The surface this binder covers is mostly one helix, with nearby loops and part of a second helix. It offers charged side chains at one end, and threonines, a leucine and exposed backbone toward the other. The target is a STAS domain-containing protein from Piscirickettsiaceae, and the binder is an antibody Fv. All structures and outcomes here are computed predictions, not measurements, and real binding may differ.

Target sequence: MNNFHAIHSGDTLTITLPRSFNMASYEAFNTAYQAGKGTTEYYVLDFAQTHHLDSAALGLLLLLREHLDGQGQRIKLINLSESVERTLHTAQFQTLFDIPELSTQV

Starting design: VH: QVQLRESGPGLVKPSQTLSLTCTVSGDSSSITNYNWNWIRQRPGRGLEWIGYILPSGSTRYNPSLRSRIAISLETAKNQLSLRLSSVSAADTAIYYCAREVLVDISDGLYFAFDFWGQGTLVTVSS VL: DIQMTQSPSSLSASVGDRVTITCRASHNIDNSLNWYQQKPGKAPKLLIYAASNLASGVPSRFSGSGSRTDFTLTISSLQPEDFAAYYCQQELDAPITFGQGTRLEIK

Here is the predicted structure of the unmutated complex.
Amino acid sequence: MNNFHAIHSGDTLTITLPRSFNMASYEAFNTAYQAGKGTTEYYVLDFAQTHHLDSAALGLLLLLREHLDGQGQRIKLINLSESVERTLHTAQFQTLFDIPELSTQV
Amino acid sequence: QVQLRESGPGLVKPSQTLSLTCTVSGDSSSITNYNWNWIRQRPGRGLEWIGYILPSGSTRYNPSLRSRIAISLETAKNQLSLRLSSVSAADTAIYYCAREVLVDISDGLYFAFDFWGQGTLVTVSS
Amino acid sequence: DIQMTQSPSSLSASVGDRVTITCRASHNIDNSLNWYQQKPGKAPKLLIYAASNLASGVPSRFSGSGSRTDFTLTISSLQPEDFAAYYCQQELDAPITFGQGTRLEIK
């Protein structure tokens, strides 16, 4: 199980998600984003190590959103693999979070 | 039950653009709830993925064809389309559209093409 | 790109035989592997998803096994309707790729 890394910079908390981001991650993930309570305006979730999702992982993202009273624009997802991007778009998560466009056909 | 049907011209001249439409019908048939794929099968060859379009409108294309492909959704008509430009004899194939479903099982989320159209033959010839 | 290699490319067998078809991925794809059946003049039909899960309506004589790079489709007792082409397909990353196919013919 990979550890969570969290970096505070100004009003932004950046959390690096582990390789295995699933239900076992619930307490560690909750602890990580609670560290921003009172000072954090934006949450950045870094998927550089996370290449697969299960339904529990989707649930954990929704719990963070609920923690912010549904303010998904305060949560940005970065470094999405094609597999994770496809899963999130299929589940319509691009309407619930700030997800940068990764698919460009130049 | 969902049904997919490809349609378009069966004959296209070299250097022209091939245009196909896939019409989605049946129960649970809203195209905004699924991923949609185009796949082709050239004579004597296996299956070749062309590209997909996600509910968001995001697309990915096979790099071997990328500059020549455009896939789009026509949500008002419950249709998706494929345009393939600058065709040659190598583009003669049966073209299929397919629905992609995300399946939740105990160890993860996985994709599969659970419904396919019947296919339409496109011949590229003078 | 993830290359999918099927073996054998063709196979002759009799009704009642047990057959296996293998599929190898060039990269670790975990369980992101599907199997399709295609009869002449017909569209492919999903048989197995996520390496080992039978699609709805597929007879229990079909089974899938394997993970990571090596996968097997098994038909435990061939029936006349099973003579077809079979394709594996990885769904992990674009470009989505298929094996070259295995033609199963009646002996």
């Amino acid at each position: 199980m990979n550890n969570f890394h969290a970096i505070h910079s100004g009003d932004t908390l950046t959390i690096t998600l582990p390789r295995s981001f699933n239900m076992a991650s619930y307490e560690a993930f909750n602890t990580a984003y609670q560290a921003g309570k009172g000072t954090t305006e934006y949450y950045v979730l870094d998927f550089a190590q996370t290449h697969h999702l299960d339904s529990a992982a989707l649930g954990l993202l929704l719990l963070l959103r609920e923690h912010l009273d549904g303010q998904g624009q305060r949560i940005k997802l970065i470094n999405l693999s094609e597999s994770v991007e496809r899963t999130l778009h299929t589940a319509q998560f691009q309407t619930l979070f700030d997800i940068p466009e990764l698919s460009t056909q130049v | 039950q969902v049904q997919l049907r490809e349609s378009g011209p069966g004959l296209v001249k070299p250097s022209q653009t091939l245009s196909l439409t896939c019409t989605v019908s049946g129960d649970s048939s809203s195209i905004t709830n699924y991923n949609w794929n185009w796949i082709r099968q050239r004579p004597g060859r296996g299956l070749e993925w062309i590209g997909y379009i996600l509910p968001s409108g995001s697309t990915r294309y096979n790099p071997s064809l990328r500059s020549r492909i455009a896939i789009s959704l026509e949500t008002a008509k419950n249709q998706l389309s494929l345009r393939l430009s600058s065709v040659s004899a190598a583009d003669t194939a049966i073209y299929y559209c397919a629905r992609e479903v995300l399946v939740d099982i105990s160890d993860g989320l996985y994709f599969a093409f659970d419904f396919w159209g019947q296919g339409t033959l496109v011949t590229v010839s003078s | 790109d993830i290359q999918m290699t099927q073996s054998p490319s063709s196979l002759s067998a009799s009704v009642g035989d047990r057959v296996t078809i293998t599929c190898r991925a060039s990269h670790n794809i975990d369980n992101s592997l599907n199997w399709y059946q295609q009869k002449p003049g017909k569209a492919p039909k999903l048989l197995i998803y996520a390496a080992s899960n039978l699609a709805s309506g597929v007879p229990s004589r079909f089974s899938g096994s394997g993970s990571r790079t090596d996968f097997t489709l098994t038909i435990s007792s061939l029936q006349p309707e099973d003579f077809a082409a079979y394709y594996c397909q990885q769904e992990l990353d674009a470009p989505i790729t298929f094996g070259q196919g295995t033609r199963l013919e009646i002996k």

Binder residues carry HC (heavy chain) or LC (light chain), and all others belong to the target. Numbering is sequential along each chain, not by an antibody scheme.

At the start, target R86 forms salt bridges with HC E100 and LC E91, while HC Y52, HC L54 and HC F111 lie against it. HC R60 pairs with E85, HC L102 rests on T90, and HC L109 makes a backbone-to-backbone hydrogen bond with L53. Each round mutates the best design so far, called the reference, and is compared with it.

## Round 1

HC Y52→E + HC S56→H + LC I96→A is predicted to make the Fv bind worse. HC Y52 hydrogen bonds to E82 and lies against R86, whereas glutamate offers only a salt bridge to R86. HC H56 still touches H89, but leaves Q94 and moves its hydrogen bond from H89 to Q92. LC A96 loses a faint contact with R86. Thinner packing around R86 may outweigh the new charge pair, though no mutation is isolated.

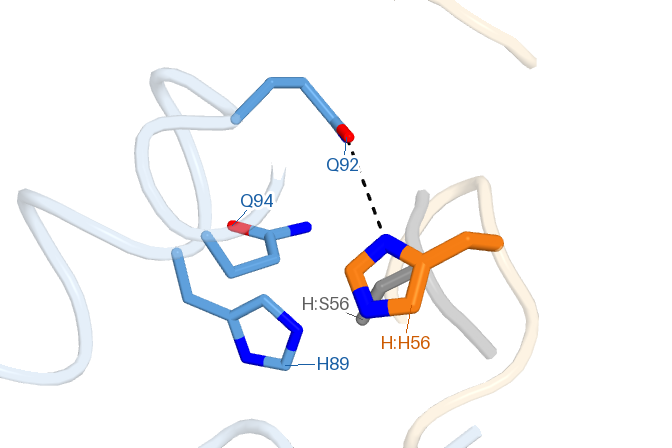
HC S56→H near target H89, Q92 and Q94, with the old binder laid onto the new pose (old side chain gray, new one orange, target residues blue). Here and below, any dashes link polar atoms that lie close in one sampled model; the discussion ignores those that don't recur across predictions.

## Round 2

After HC L102→R, the binder shows a large predicted loss in affinity. The leucine, in CDR-H3, rests on T90, and with arginine no reliable binding arrangement emerges. A compact nonpolar side chain probably suits the threonine's methyl group better than a long, charged one.

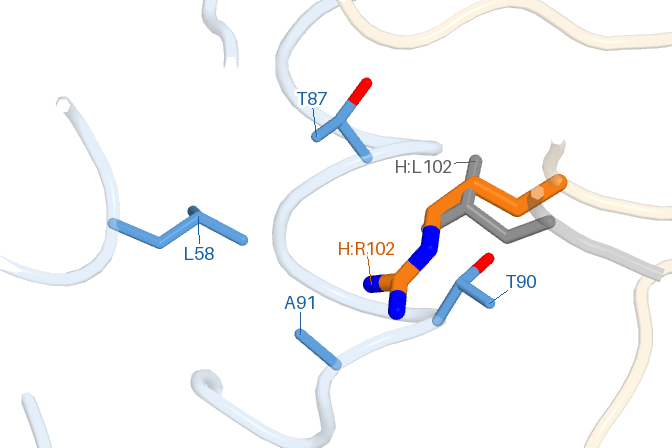
HC L102→R with target L58, T87, T90 and A91.

## Round 3

With HC F111→N, the binder is expected to hold the target far less firmly. The CDR-H3 phenylalanine spans R86 and T90, and the variant cannot be placed with confidence. A small polar amide presumably cannot replace the ring's broad packing surface.

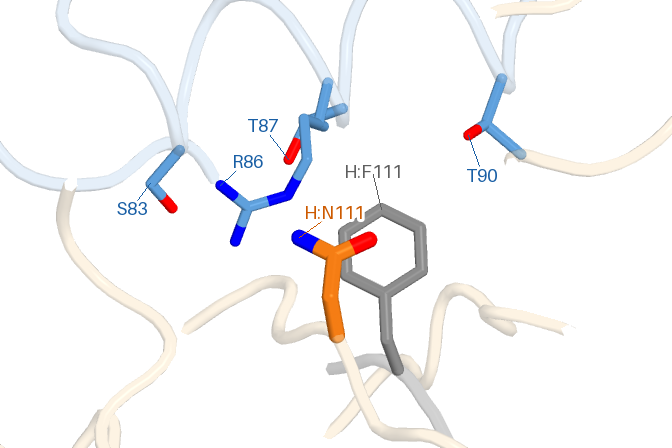
HC F111→N with target S83, R86, T87 and T90.

## Round 4

Put simply, HC R60→Y + HC L109→F + LC D93→N makes the modelled binder stick less tightly. HC Y60 stays against E82 but loses the salt bridge to E85. HC F109 keeps the leucine's contacts and adds T87, while LC N93 removes a negative charge near E82.

Elsewhere, LC D30 pairs with R19 and LC L92 gains a backbone hydrogen bond to S83, but HC N35 and HC F111 stop packing against T90. The losses at E85 and T90 may matter more than all these gains.

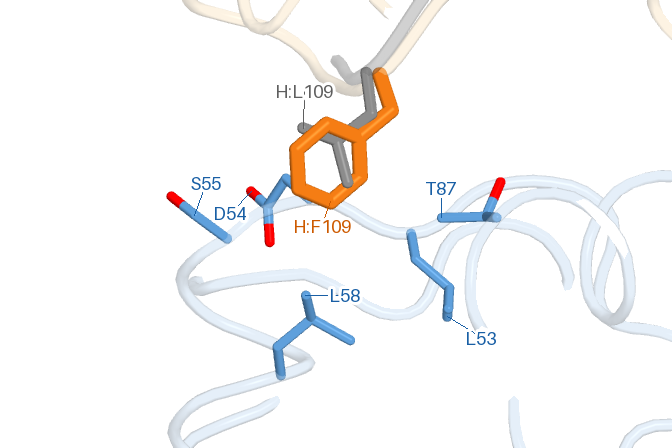
HC L109→F with target L53, D54, S55, L58 and T87.

## Round 5

HC Y52→R + HC S56→N + HC R60→L makes predicted binding far worse. The original CDR-H2 residues bond to E82, H89 and E85, respectively, and the variant has no dependable pose. Leucine cannot pair with E85, and the new arginine may repel R86, but the effects cannot be separated.

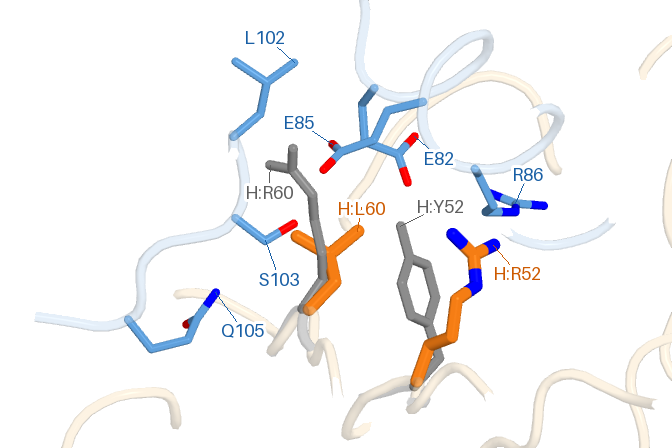
HC R60→L + HC Y52→R near target E82, E85 and R86, with the variant laid onto the earlier design's pose.

## Round 6

After HC S58→N, computed affinity is about level with the reference. The serine only grazes H89 and S103, while asparagine hydrogen bonds to E85. A bond at the rim may do little more than replace one to water. The mutation is not kept.

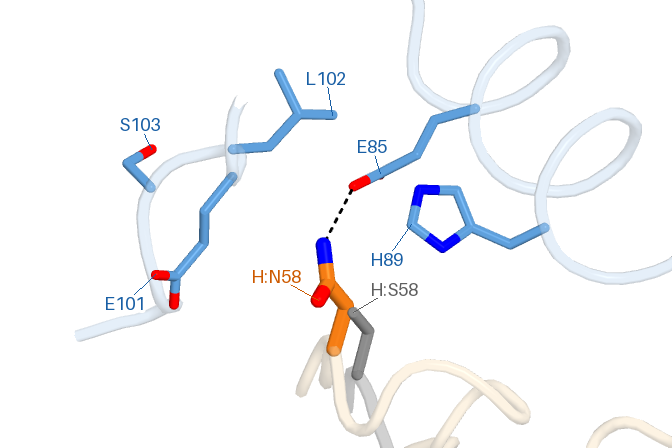
HC S58→N with target E85, H89, E101, L102 and S103.

## Round 7

With HC T32→P + HC F111→S + LC L92→D, the predicted hold is far weaker. In the reference, HC T32 makes a backbone hydrogen bond to Q92, HC F111 covers R86 and T90, and LC L92 brushes E82, S83 and R86. The variant's contacts are uncertain. Losing the ring could suffice, as in round 3, although proline may also distort CDR-H1 and aspartate may repel E82.

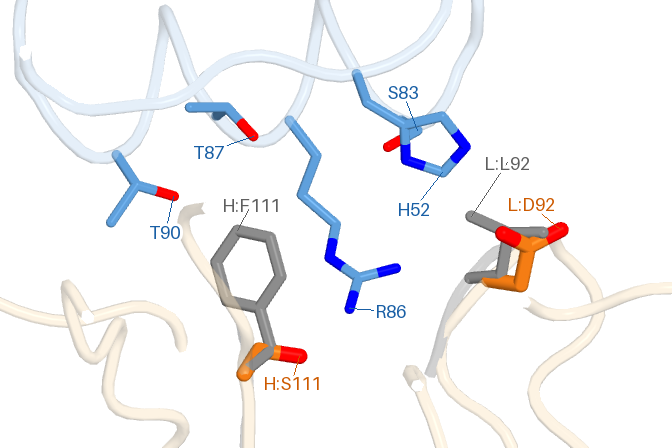
LC L92→D + HC F111→S near target H52, S83, R86, T87 and T90, with the variant laid onto the earlier design's pose.

## Round 8

HC Y52→I + HC F111→D + LC I96→Y is expected to make the binder stick far less tightly. Two aromatic rings leave R86, and a bulkier residue replaces LC I96, which only just reaches it. No trustworthy complex results. Offering R86 another acid apparently does not make up for disturbing the packing around it.

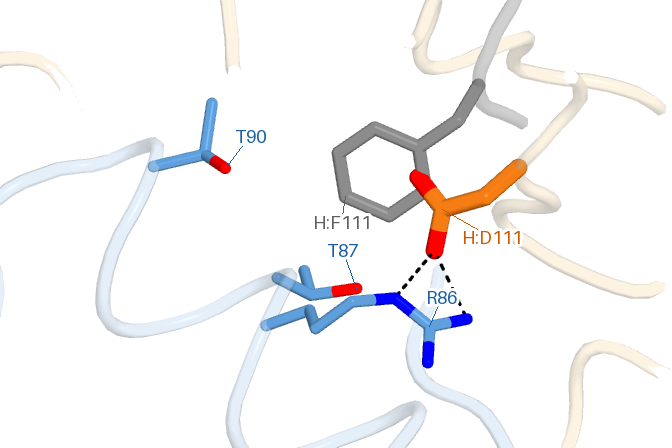
HC F111→D with target R86, T87 and T90.

## Round 9

HC R60→Q makes the Fv bind far worse in the prediction. Glutamine still touches E82 but forms no salt bridge with E85, and HC L54 comes away from R86. This suggests that the acidic patch needs a positive partner. Round 4 loses the same bridge at a smaller cost, perhaps cushioned by the tyrosine or its companion mutations.

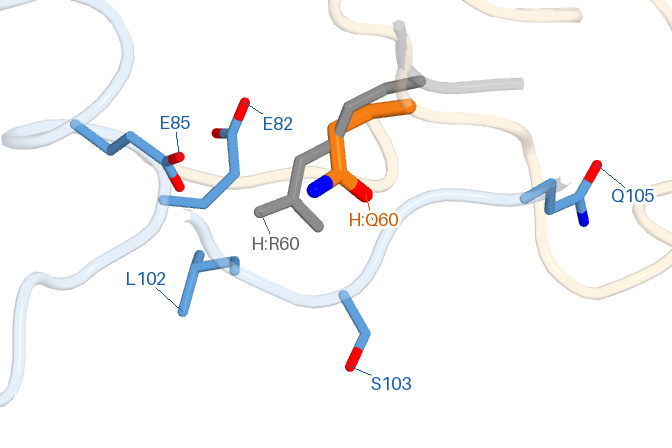
HC R60→Q with target E82, E85, L102, S103 and Q105.

## Round 10

After HC N35→Q + HC L109→N + LC L92→E, predicted affinity falls steeply. HC N35 originally hydrogen bonds to T90, HC L109 lies across target L53, D54, S55 and L58, and LC L92 sits near E82. The new contacts cannot be read reliably. A misplaced amide, lost hydrophobic packing and charge repulsion are all plausible causes. The starting design remains the reference.

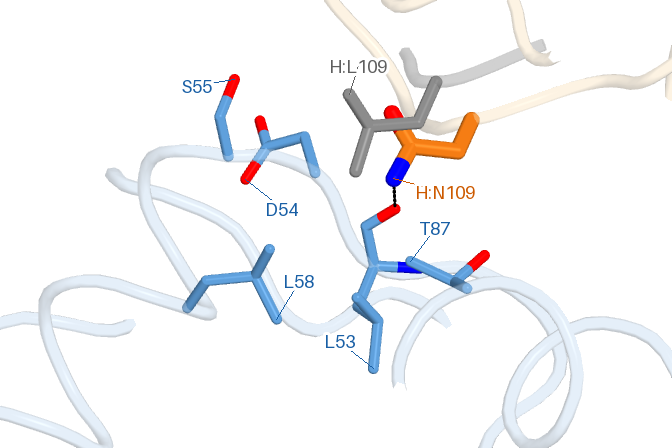
HC L109→N with target L53, D54, S55, L58 and T87.

## Round 11

With HC P55→S, the binder is predicted to hold the target more firmly. The proline in CDR-H2 only skims H89 and Q92. Serine hydrogen bonds to Q92, while HC N35 loses its packing against T90. The new bond need not be the cause, since removing proline's rigid ring may itself let the loop settle better. This variant becomes the reference.

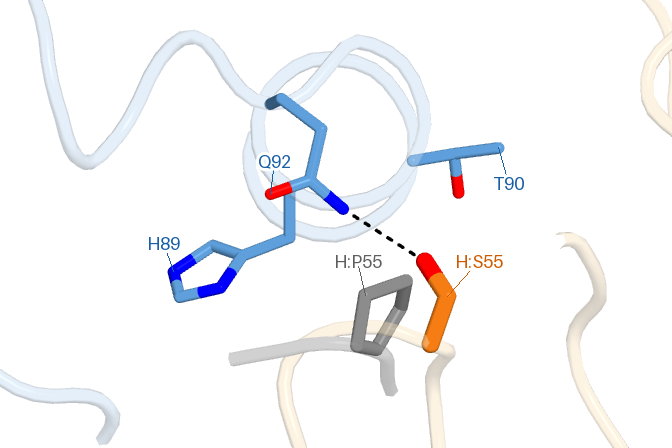
HC P55→S with target H89, T90 and Q92.

## Round 12

Put simply, HC S56→N + HC F111→S + LC N28→S makes the modelled binder stick far less tightly. In the reference, HC S56 hydrogen bonds to H89, HC F111 covers R86, T87 and T90, and LC N28 hardly reaches R19. The variant finds no convincing placement. Given round 3, the missing ring is the leading suspect.

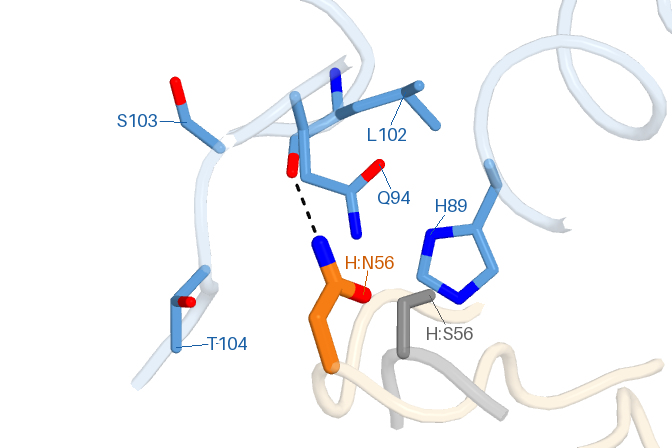
HC S56→N with target H89, Q94, L102, S103 and T104.

## Round 13

HC S55→G leaves predicted binding about the same. Glycine gives up the hydrogen bond to Q92 and has no lasting target contact. The gain in round 11 therefore probably owes more to removing proline than to adding that bond. The reference keeps serine.

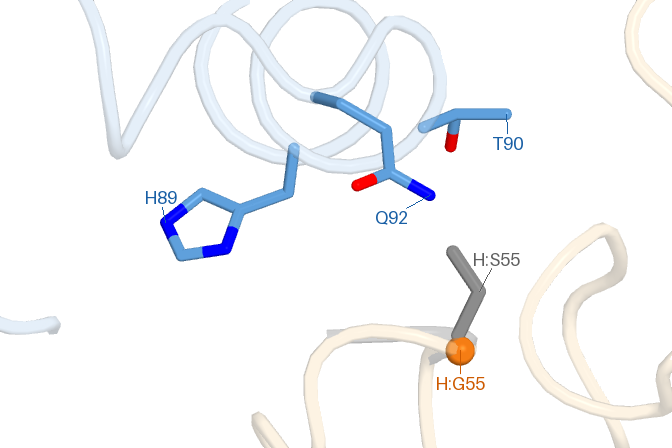
HC S55→G with target H89, T90 and Q92.

## Round 14

After HC Y52→E, the binder shows a computed loss in affinity. The tyrosine hydrogen bonds to E82 and lies against both E82 and R86. Glutamate forms a salt bridge with R86, but the pose shifts: HC R60 switches from E85 to E82 and presses against the like-charged R86. HC L54 also loses its packing with R86, as LC A94 does with E82. One attractive charge pair seems a poor trade for the surrounding network, consistent with round 1.

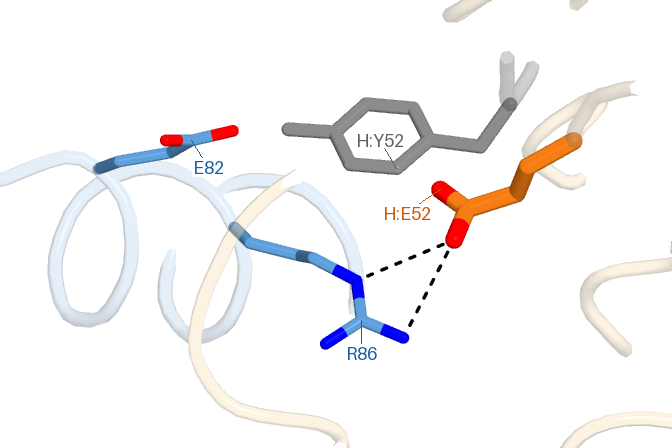
HC Y52→E with target E82 and R86.

## Round 15

With HC S55→Q + HC Y61→I + LC L92→A, the binder is expected to hold the target more firmly. HC Q55 trades the hydrogen bond to Q92 for packing against T90. HC I61 loses a marginal contact with V106, and LC A92 still brushes E82, S83 and R86 but no longer H51. Extra cover for T90 may help, but these small changes do not clearly explain the gain or single out a mutation. All three enter the reference.

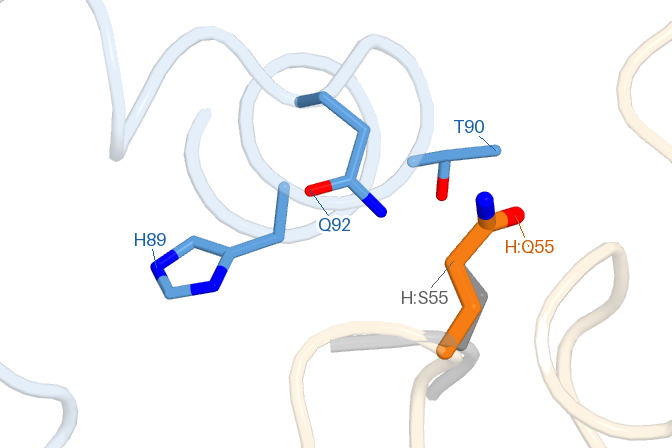
HC S55→Q with target H89, T90 and Q92.

## Round 16

LC D93→N leaves the binder sticking about as tightly as before, by prediction. The aspartate sits near the like-charged E82, while asparagine makes only glancing contact with E82, S83 and R86. The repulsion may be weak, perhaps screened by water. The mutation is not kept.

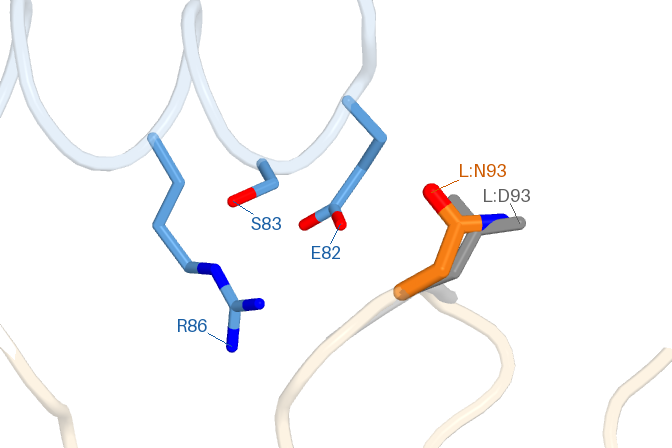
LC D93→N with target E82, S83 and R86.

## What the predictions favor

The best design comes from round 15 and is predicted to bind far better than the start. It carries HC P55→Q + HC Y61→I + LC L92→A.

Final design: VH: QVQLRESGPGLVKPSQTLSLTCTVSGDSSSITNYNWNWIRQRPGRGLEWIGYILQSGSTRINPSLRSRIAISLETAKNQLSLRLSSVSAADTAIYYCAREVLVDISDGLYFAFDFWGQGTLVTVSS VL: DIQMTQSPSSLSASVGDRVTITCRASHNIDNSLNWYQQKPGKAPKLLIYAASNLASGVPSRFSGSGSRTDFTLTISSLQPEDFAAYYCQQEADAPITFGQGTRLEIK

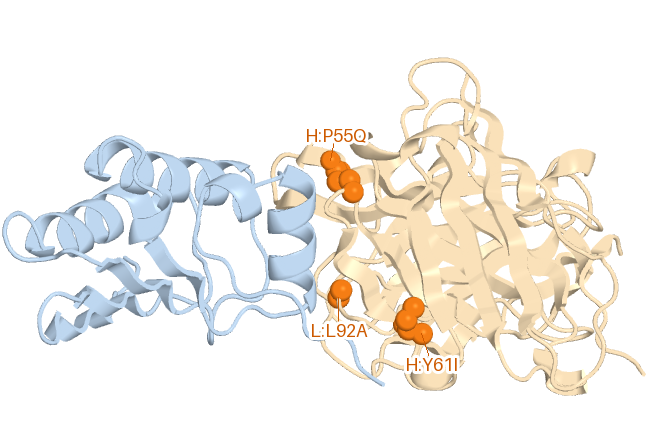
The whole final complex, with the target pale blue, the binder pale orange and side chains that differ from the start as orange spheres.

The predictions favor nonpolar cover over target R86, T87 and T90, supplied by an aromatic ring at HC 111 and a leucine at HC 102. Beside it, E82 and E85 appear to want a tyrosine at HC 52 and a positive charge at HC 60. At HC 55, serine and glycine both fare better than proline, and glutamine belongs to the best combination.

Other contacts persist without being tested alone. The acids HC E100 and LC E91 pair with R86, and the small polar HC N35, HC S56 and HC D104 hydrogen bond to target T90, H89 and S55, respectively. HC L109 joins backbone bonding at L53 with hydrophobic packing at L58.

The changes to avoid are polar or charged replacements at HC 102 and HC 111, a neutral residue at HC 60, and an acid at HC 52. On this surface, the predictions favor preserving the packing and the E85 salt bridge over adding an isolated polar contact.